Q: What is the target?

A: A putative modified peptide from Telluria group bacteria, possibly just one domain of it. Its site is mostly helical and mixes acidic side chains with aromatic ones.

Q: The binder is a nanobody, and both chains are numbered sequentially.

Target: MTTQPTDSLDTLLDYLASDEAFRERMLGDPVGALGSIGITLDPAQVPAVRSLPSKESIAADRDAIKQKLGGTVGMLPFFLSGKL

Starting binder: QVQLVESGGGLVQAGDSLRLSCAASGRTDGPIYMGWFRQALGKEREFVAVINLGIGRTYYTDSVKGRFTISRDNAKNTVYLQMNSLKPEDTAVYYCARQAGYPFGNYSNVEGYDYWGQGTQVTVSS

Structure prediction before any mutation:
């Protein structure tokens, strides 16, 4: 049974707001990092240049970020490219 | 190595409350989940409630929302599960679980938890 997107998005944001090692994995190997928490990202959609909001920004803007990611993986490339 | 010791289980009637405790014997820092899973007879171990020790966010399976509350005492390295309005379907062995300190699986996946207690029986009679 596939993991519910809401559970995976909450896990993603918890780790990005608190775990520096996970943040580095997201920048270096987003397909692997997301896969480890049950999120599939098509490797063809990985942006060449990647950035993440600061831990503090994710904690402060969590609900807005989660809403924009919307329970779909289609917005993850935009997030990784700094366009959210 | 982290050791987890549960306590507080027992036999109660429907509508009663119980409070489970889980004491961790090792220091644990980091943005990891700790909490409770349960296993009813003949069923798979399932997610009940967890707290992220780094940021304090809590998550519950739908069937316990509004009835169960997870909390922690940082000074004692202890996590609690307050179980109110207990129902016969809450009958299970309750296991405390904690991640090993690196992200794997979402917060509700059994496979993401490396340390487990021995379990405490909760039986709710009608």
């Amino acid at each position: 049974m596939t993991t519910q997107p809401t559970d995976s998005l909450d896990t993603l944001l918890d780790y990005l707001a608190s775990d520096e090692a996970f943040r580095e994995r997201m920048l270096g190997d987003p397909v692997g990092a997301l896969g480890s928490i049950g999120i599939t990202l098509d490797p063809a959609q990985v942006p060449a240049v990647r950035s993440l909001p600061s831990k503090e920004s994710i904690a402060a803007d969590r609900d807005a970020i989660k809403q924009k990611l919307g329970g779909t993986v289609g917005m993850l490339p935009f997030f990784l490219s700094g366009k959210l | 190595q982290v050791q987890l010791v549960e306590s507080g289980g027992g036999l109660v009637q429907a509508g009663d409350s119980l409070r489970l405790s889980c004491a961790a014997s090792g220091r644990t820092d980091g943005p990891i989940y700790m909490g409770w899973f349960r296993q009813a007879l003949g069923k798979e171990r399932e997610f009940v409630a967890v707290i992220n020790l780094g940021i304090g966010r809590t998550y519950y399976t739908d069937s316990v929302k509004g009835r169960f509350t997870i909390s922690r005492d940082n000074a004692k390295n202890t996590v609690y599960l307050q179980m109110n309005s207990l129902k016969p379907e809450d009958t299970a062995v309750y296991y405390c679980a904690r991640q090993a300190g690196y992200p794997f699986g979402n917060y509700s996946n059994v496979e993401g938890y490396d340390y487990w207690g021995q379990g405490t029986q909760v039986t709710v009679s009608s």

What do the answers rest on?

A: Every structure and outcome is predicted, with no binding measurements involved. Each variant is compared with the incumbent, the best design so far.

Q: Binder Y33, in CDR1, lies against target T11, D14 and Y15, hydrogen-bonding to D14. Binder P103, in CDR3, meets target Y15 and F22. Could Y33L with P103V tighten the predicted hold?

A: No, a much looser hold is predicted, with no reliable pose. Losing a flat ring or proline's rigidity could be responsible.

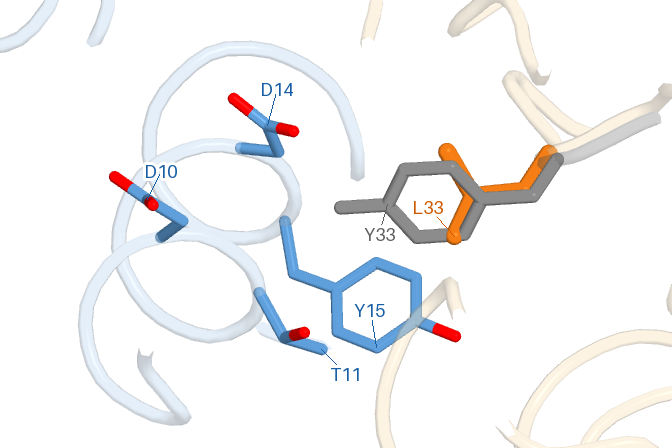
Y33L beside target T11, D14 and Y15, with the old side chain gray, the new one orange and target residues blue. Each close-up shows one of several predicted models, with close polar atoms joined by dashes; a bond that most other predictions lack is treated as absent in the text.

Q: Binder Y59, in CDR2, touches target D10 and hydrogen-bonds to D14 and R62. Binder S108, in CDR3, hydrogen-bonds to target D7. Would Y59R with S108A be expected to raise or lower binding?

A: Lower it sharply, by prediction. The pose is uncertain, but alanine cannot make serine's bond, and target R62 may repel arginine.

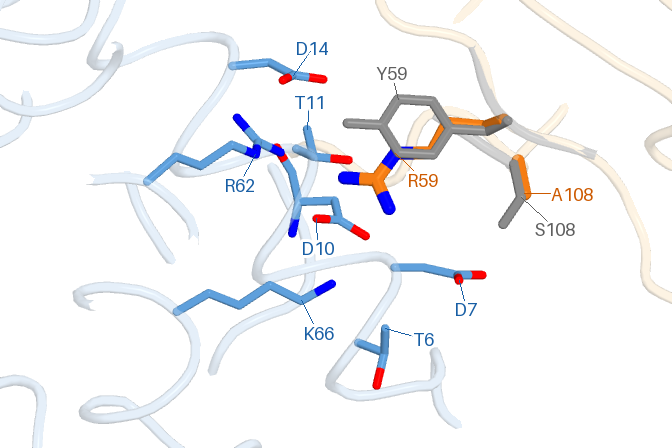
Y59R and S108A, overlaid on the earlier pose, near target D7, D10, D14 and R62.

Q: Both binder tyrosines, Y33 and Y59, bond to target D14. Is predicted binding better after Y33N with Y59L?

A: It's predicted to be far worse, without a dependable pose. Removing both rings probably strips too much cover from the target helix.

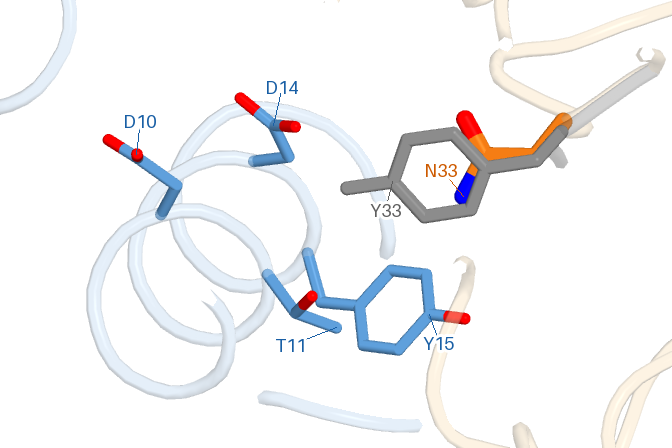
Y33N, overlaid on the earlier pose, near target T11, D14 and Y15.

Q: Binder F104, in CDR3, only grazes target Y15 and S36, while S108 bonds to target D7. Is F104Y with S108N an improvement?

A: Yes, a predicted improvement, and the new incumbent. Y104 settles against target Y15, D19 and F22, bonding to D19, and N108 keeps the D7 bond. Binder Y102 also gains target R25, though G105 loses its backbone bond to target S36. The added hydroxyl plausibly anchors the ring, but either replacement could contribute.

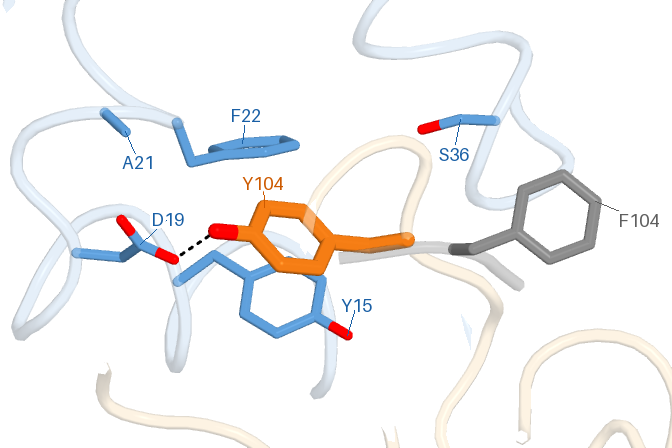
F104Y near target Y15, D19 and F22.

Q: Binder Y102 packs against and bonds to target R25. Binder Y107 rests on target D7, its backbone bonding to T11. How does modelled binding shift with Y102D and Y107R?

A: Steeply downward in the prediction, and no trustworthy pose emerges. The charges look complementary, but perhaps cannot replace the rings' packing.

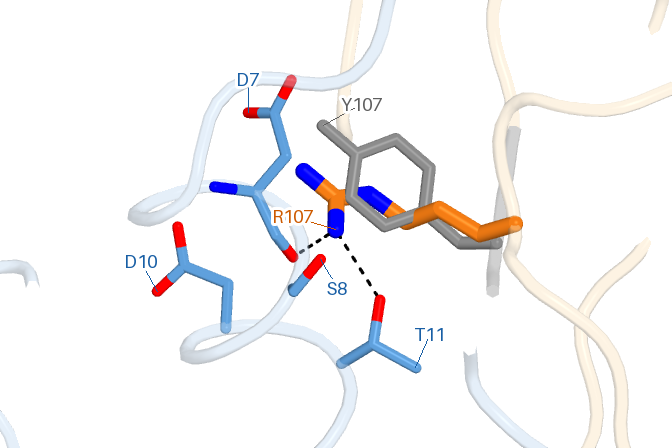
Y107R near target D7 and T11.

Q: Binder N106 touches target D7 and bonds to S8 and T11, while Y59 spans target D10, D14 and R62. True or false: Y59E with N106D is predicted to strengthen binding.

A: False; predicted binding gets much weaker. D106 keeps both bonds, but E59 loses tyrosine's contacts and sits near target D10, where like charges probably repel.

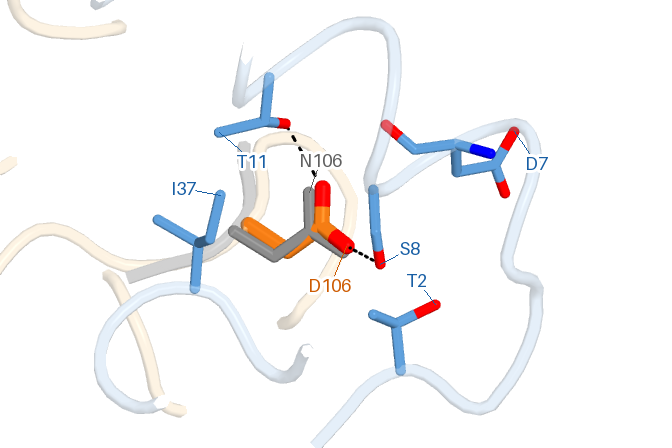
N106D near target D7, S8 and T11.

Q: Binder Y33 bonds to target D14, and N106 to target S8 and T11. Could Y33F with N106L give a tighter modelled hold?

A: Yes, a tighter hold is expected, and both are kept. F33 still covers target D14 and Y15, while binder N52 gains bonds to target D14 and S18. L106 packs against target D7, S8 and I37. Nonpolar contact with I37 and a substitute partner for D14 may outweigh the lost bonds.

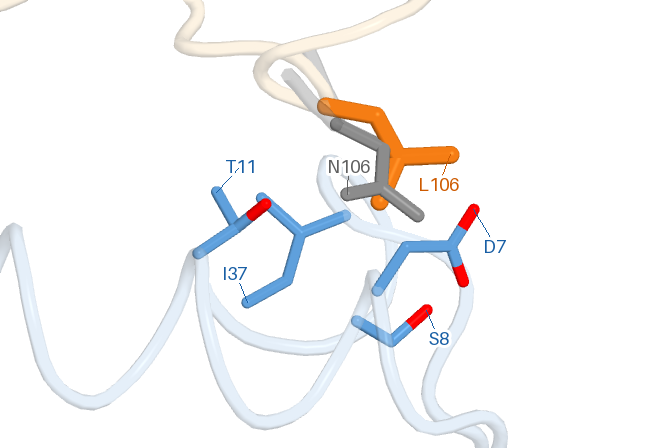
N106L near target D7, S8 and I37.

Q: Binder Y104 contacts target Y15, D19 and F22, and L106 reaches target I37. Would Y104G with L106N be predicted to raise or lower binding?

A: It is expected to lower it greatly. G104 hardly reaches Y15, and N106 regains its bonds to target S8 and T11 but leaves I37. Those bonds seem poor compensation for the lost packing.

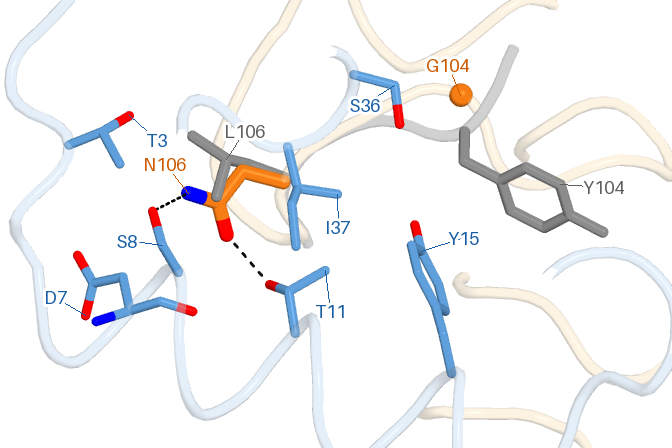
L106N and Y104G near target S8, T11, Y15 and I37.

Q: Binder Y104 bonds to target D19, and Y107 touches target D7 and T11. Is computed binding better after Y104F with Y107F?

A: No, it's predicted to be worse. F107 keeps its contacts, whereas F104 merely brushes target Y15 and S36, suggesting that the hydroxyl holds ring 104 in place.

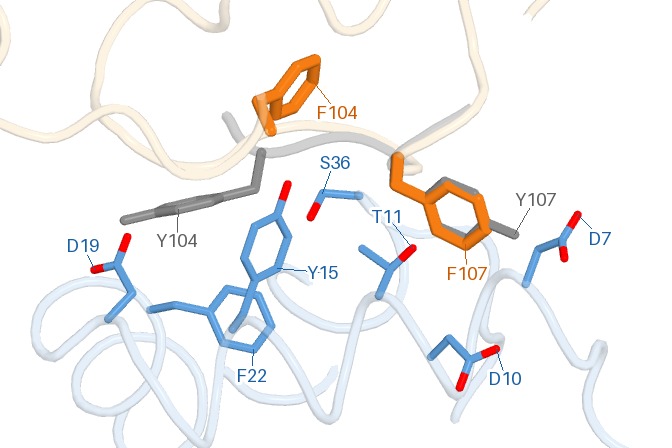
Y104F and Y107F near target D7, Y15, D19 and F22.

Q: Starting from those same binder tyrosines and contacts, is Y104G with Y107F an improvement?

A: No, a predicted step backward. F107 again keeps its contacts, while G104 gives up target D19 and F22. The drop is smaller than with Y104G and L106N, hinting that L106 matters.

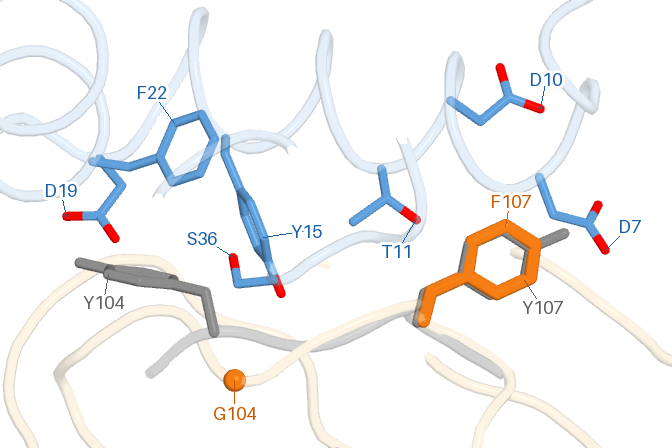
Y104G and Y107F near target D7, Y15, D19 and F22.

Q: Binder F33 covers target D14 and Y15, and Y104 meets Y15, D19 and F22. How is binding expected to shift with F33L and Y104L?

A: Far downward, by prediction. L33 retains only Y15, and binder N52 loses its D14 bond. L104 keeps Y15 and F22 but cannot bond to D19, which binder Y102 picks up instead. Hydrophobic bulk alone appears insufficient.

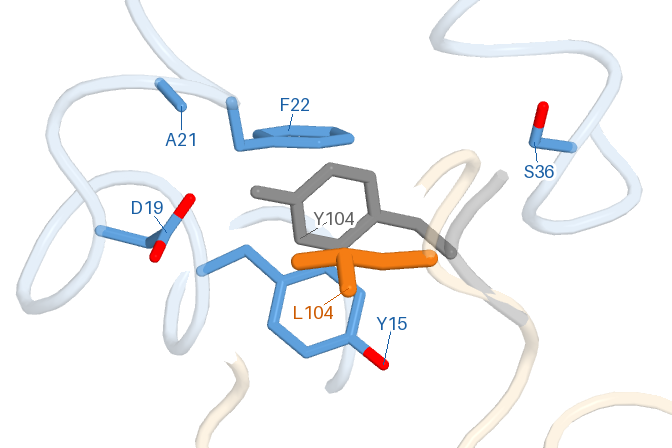
Y104L near target Y15, D19 and F22.

Q: Binder L106 contacts target D7, S8 and I37, and N108 bonds to D7. True or false: L106R with N108D strengthens predicted binding.

A: False; expected binding is much weaker, with the pose unresolved. Arginine may suit I37 poorly, and aspartate may repel D7.

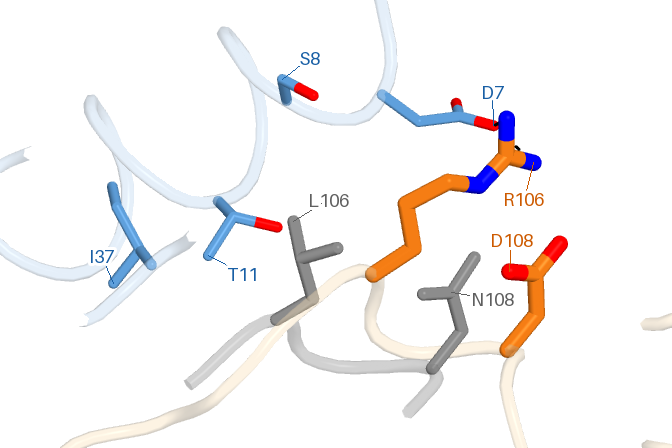
L106R and N108D near target D7, S8 and I37.

Q: Binder I32, in CDR1, touches target Y15 and D19, and the backbone of G105 bonds to Y15. Could I32P with G105L tighten the predicted hold?

A: Yes, the modelled hold is tighter, making this the incumbent. P32 keeps only Y15, while L105 preserves the backbone bond and adds packing against target S36. Extra contact or stiffer loops could explain the gain.

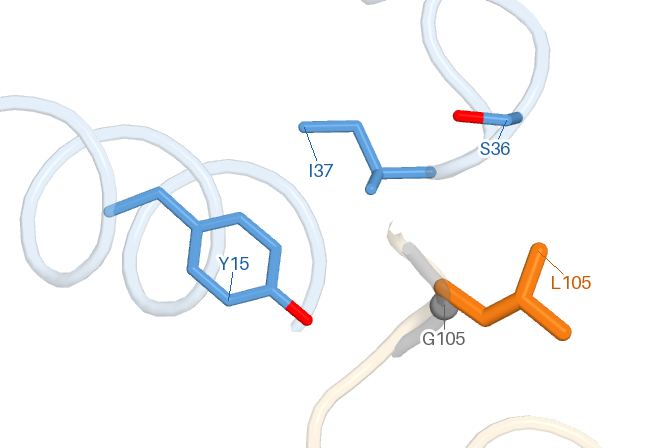
G105L near target Y15 and S36.

Q: Binder I55, in CDR2, lies on target D14 and A17, and Y59 bonds to D14 and R62. Would I55K with Y59W be expected to raise or lower binding?

A: Lower it substantially, the prediction says, with no convincing pose. Lysine puts charge on a packing surface, and tryptophan lacks tyrosine's hydroxyl; either might be costly.

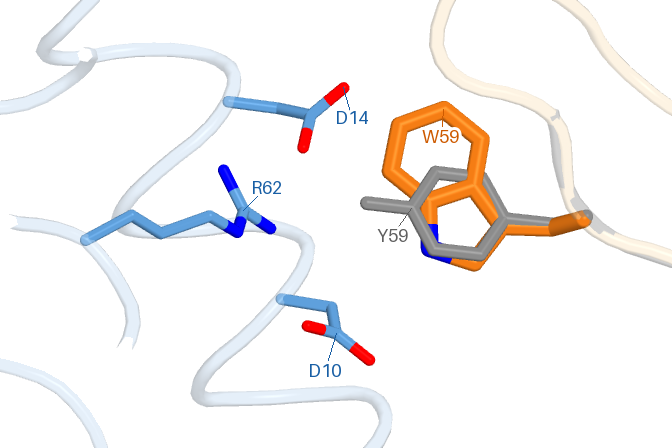
Y59W, overlaid on the earlier pose, near target D10, D14 and R62.

Q: Binder I55 touches target D14 and A17, and Y104 contacts target Y15, D19 and F22. Is modelled binding better after I55L with Y104S?

A: No, the prediction is worse. L55 keeps its contacts and adds target S18. S104 bonds to target R25, as binder Y102 loses that bond, but abandons D19 and F22. A hydroxyl without the ring's reach seems inadequate.

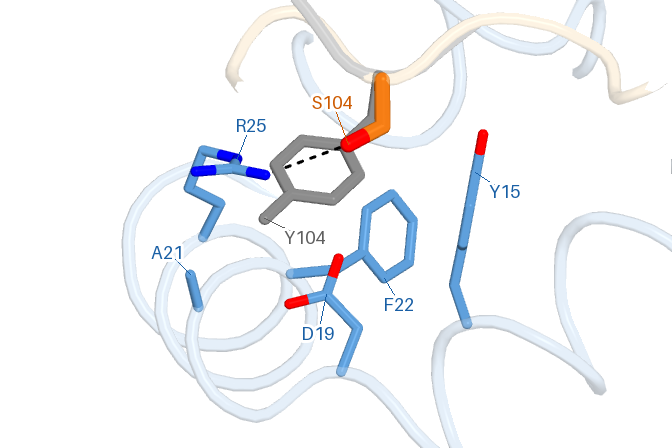
Y104S near target Y15, D19, F22 and R25.

Q: Binder P32 rests on target Y15, and Y59 spans target D10, D14 and R62. Is P32L with Y59W an improvement?

A: No, a large predicted step backward. L32 finds no lasting contact, and W59 keeps only D10. Binder Y102 and Y107 also lose hydrogen bonds, so the whole interface may loosen.

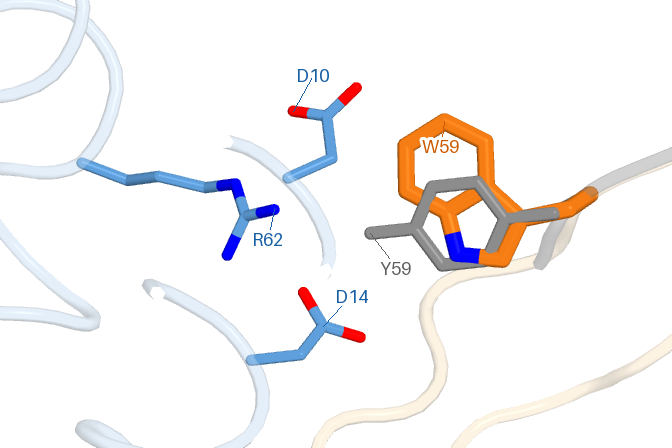
Y59W near target D10, D14 and R62.

Q: Binder G101 makes no consistent target contact, while Y102 packs against and bonds to target R25. How does computed binding shift with G101P and Y102H?

A: It hardly shifts in the prediction, and the incumbent stays. P101 also stays off the target, and H102 only skims R25. That contact may be dispensable, unless proline offsets its loss.

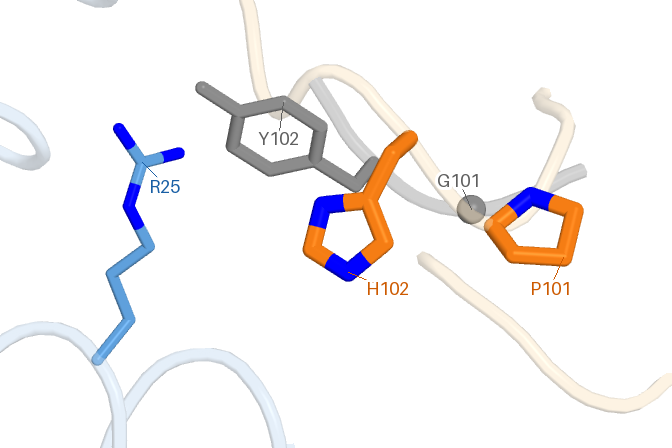
G101P and Y102H near target R25.

Q: Binder L105 touches target Y15 and S36, and L106 touches D7, S8 and I37. True or false: L105G with L106G is expected to strengthen binding.

A: False; computed binding is far weaker. G105 bonds through its backbone to Y15 and S36, but G106 scarcely touches target T11. Lost packing and a floppier loop are plausible causes.

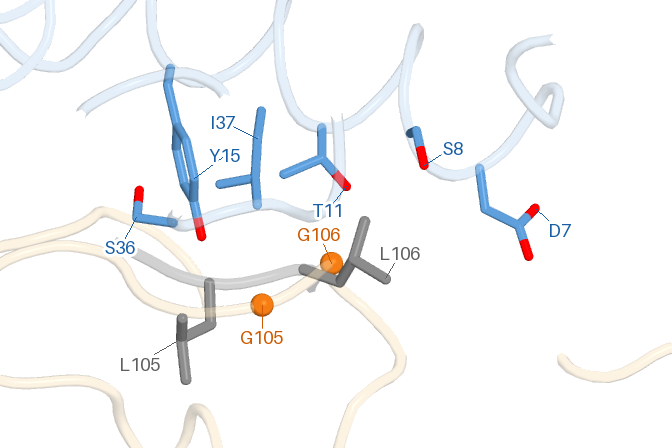
L105G and L106G near target T11, Y15, S36 and I37.

Q: Binder Y104 bonds to target D19, and N108 to target D7. Could Y104I with N108D tighten the modelled hold?

A: No, a much looser hold is predicted. I104 keeps target Y15 and F22 but loses D19. D108 sits close to D7, and binder L106 and Y107 both lose contact with that residue, consistent with repulsion.

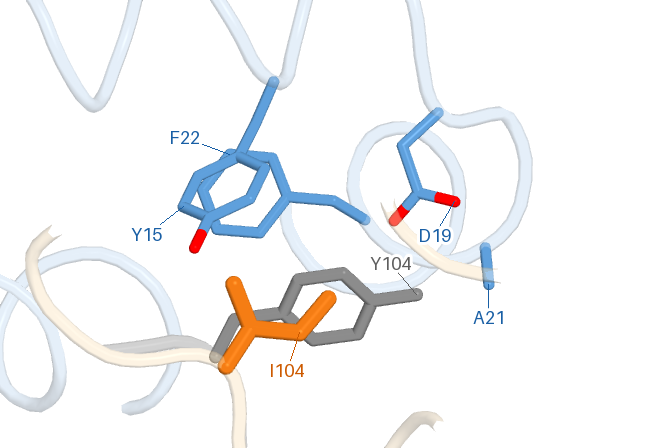
Y104I near target Y15, D19 and F22.

Q: Which design is best overall?

A: The one carrying I32P, Y33F, F104Y, G105L, N106L and S108N. It is predicted to bind far better than the start, with a confidently modelled interface.

Final binder: QVQLVESGGGLVQAGDSLRLSCAASGRTDGPPFMGWFRQALGKEREFVAVINLGIGRTYYTDSVKGRFTISRDNAKNTVYLQMNSLKPEDTAVYYCARQAGYPYLLYNNVEGYDYWGQGTQVTVSS

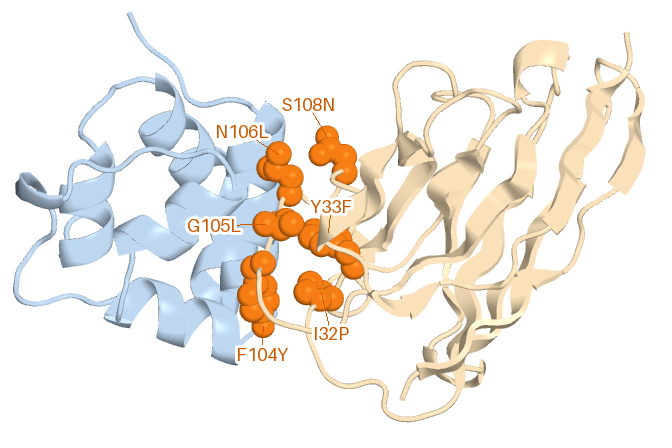
The final complex, with the target pale blue, the binder pale orange and side chains that differ from the start as orange spheres.

Q: What does this target want from a binder?

A: The predictions favor rings and neutral hydrogen-bonding groups along its acidic helix, though paired replacements leave individual credit uncertain. Binder 33 suits an aromatic ring over target D14 and Y15. Binder Y59 bridges target D14 and R62, with binder N52 and R57 also engaging D14. Binder 104 suits tyrosine, whose ring meets target Y15 and F22 while its hydroxyl reaches D19.

Leucines at binder 105 and 106 cover target S36 and I37, proline at 32 rests on Y15, and a neutral donor such as asparagine at 108 pairs with D7. Binder 101 and 102 appear more tolerant, at least of proline and histidine together.

The predictions argue against acidic side chains facing target D7 or D10, against shrinking the packing residues, and against adding positive charge simply because the target is acidic.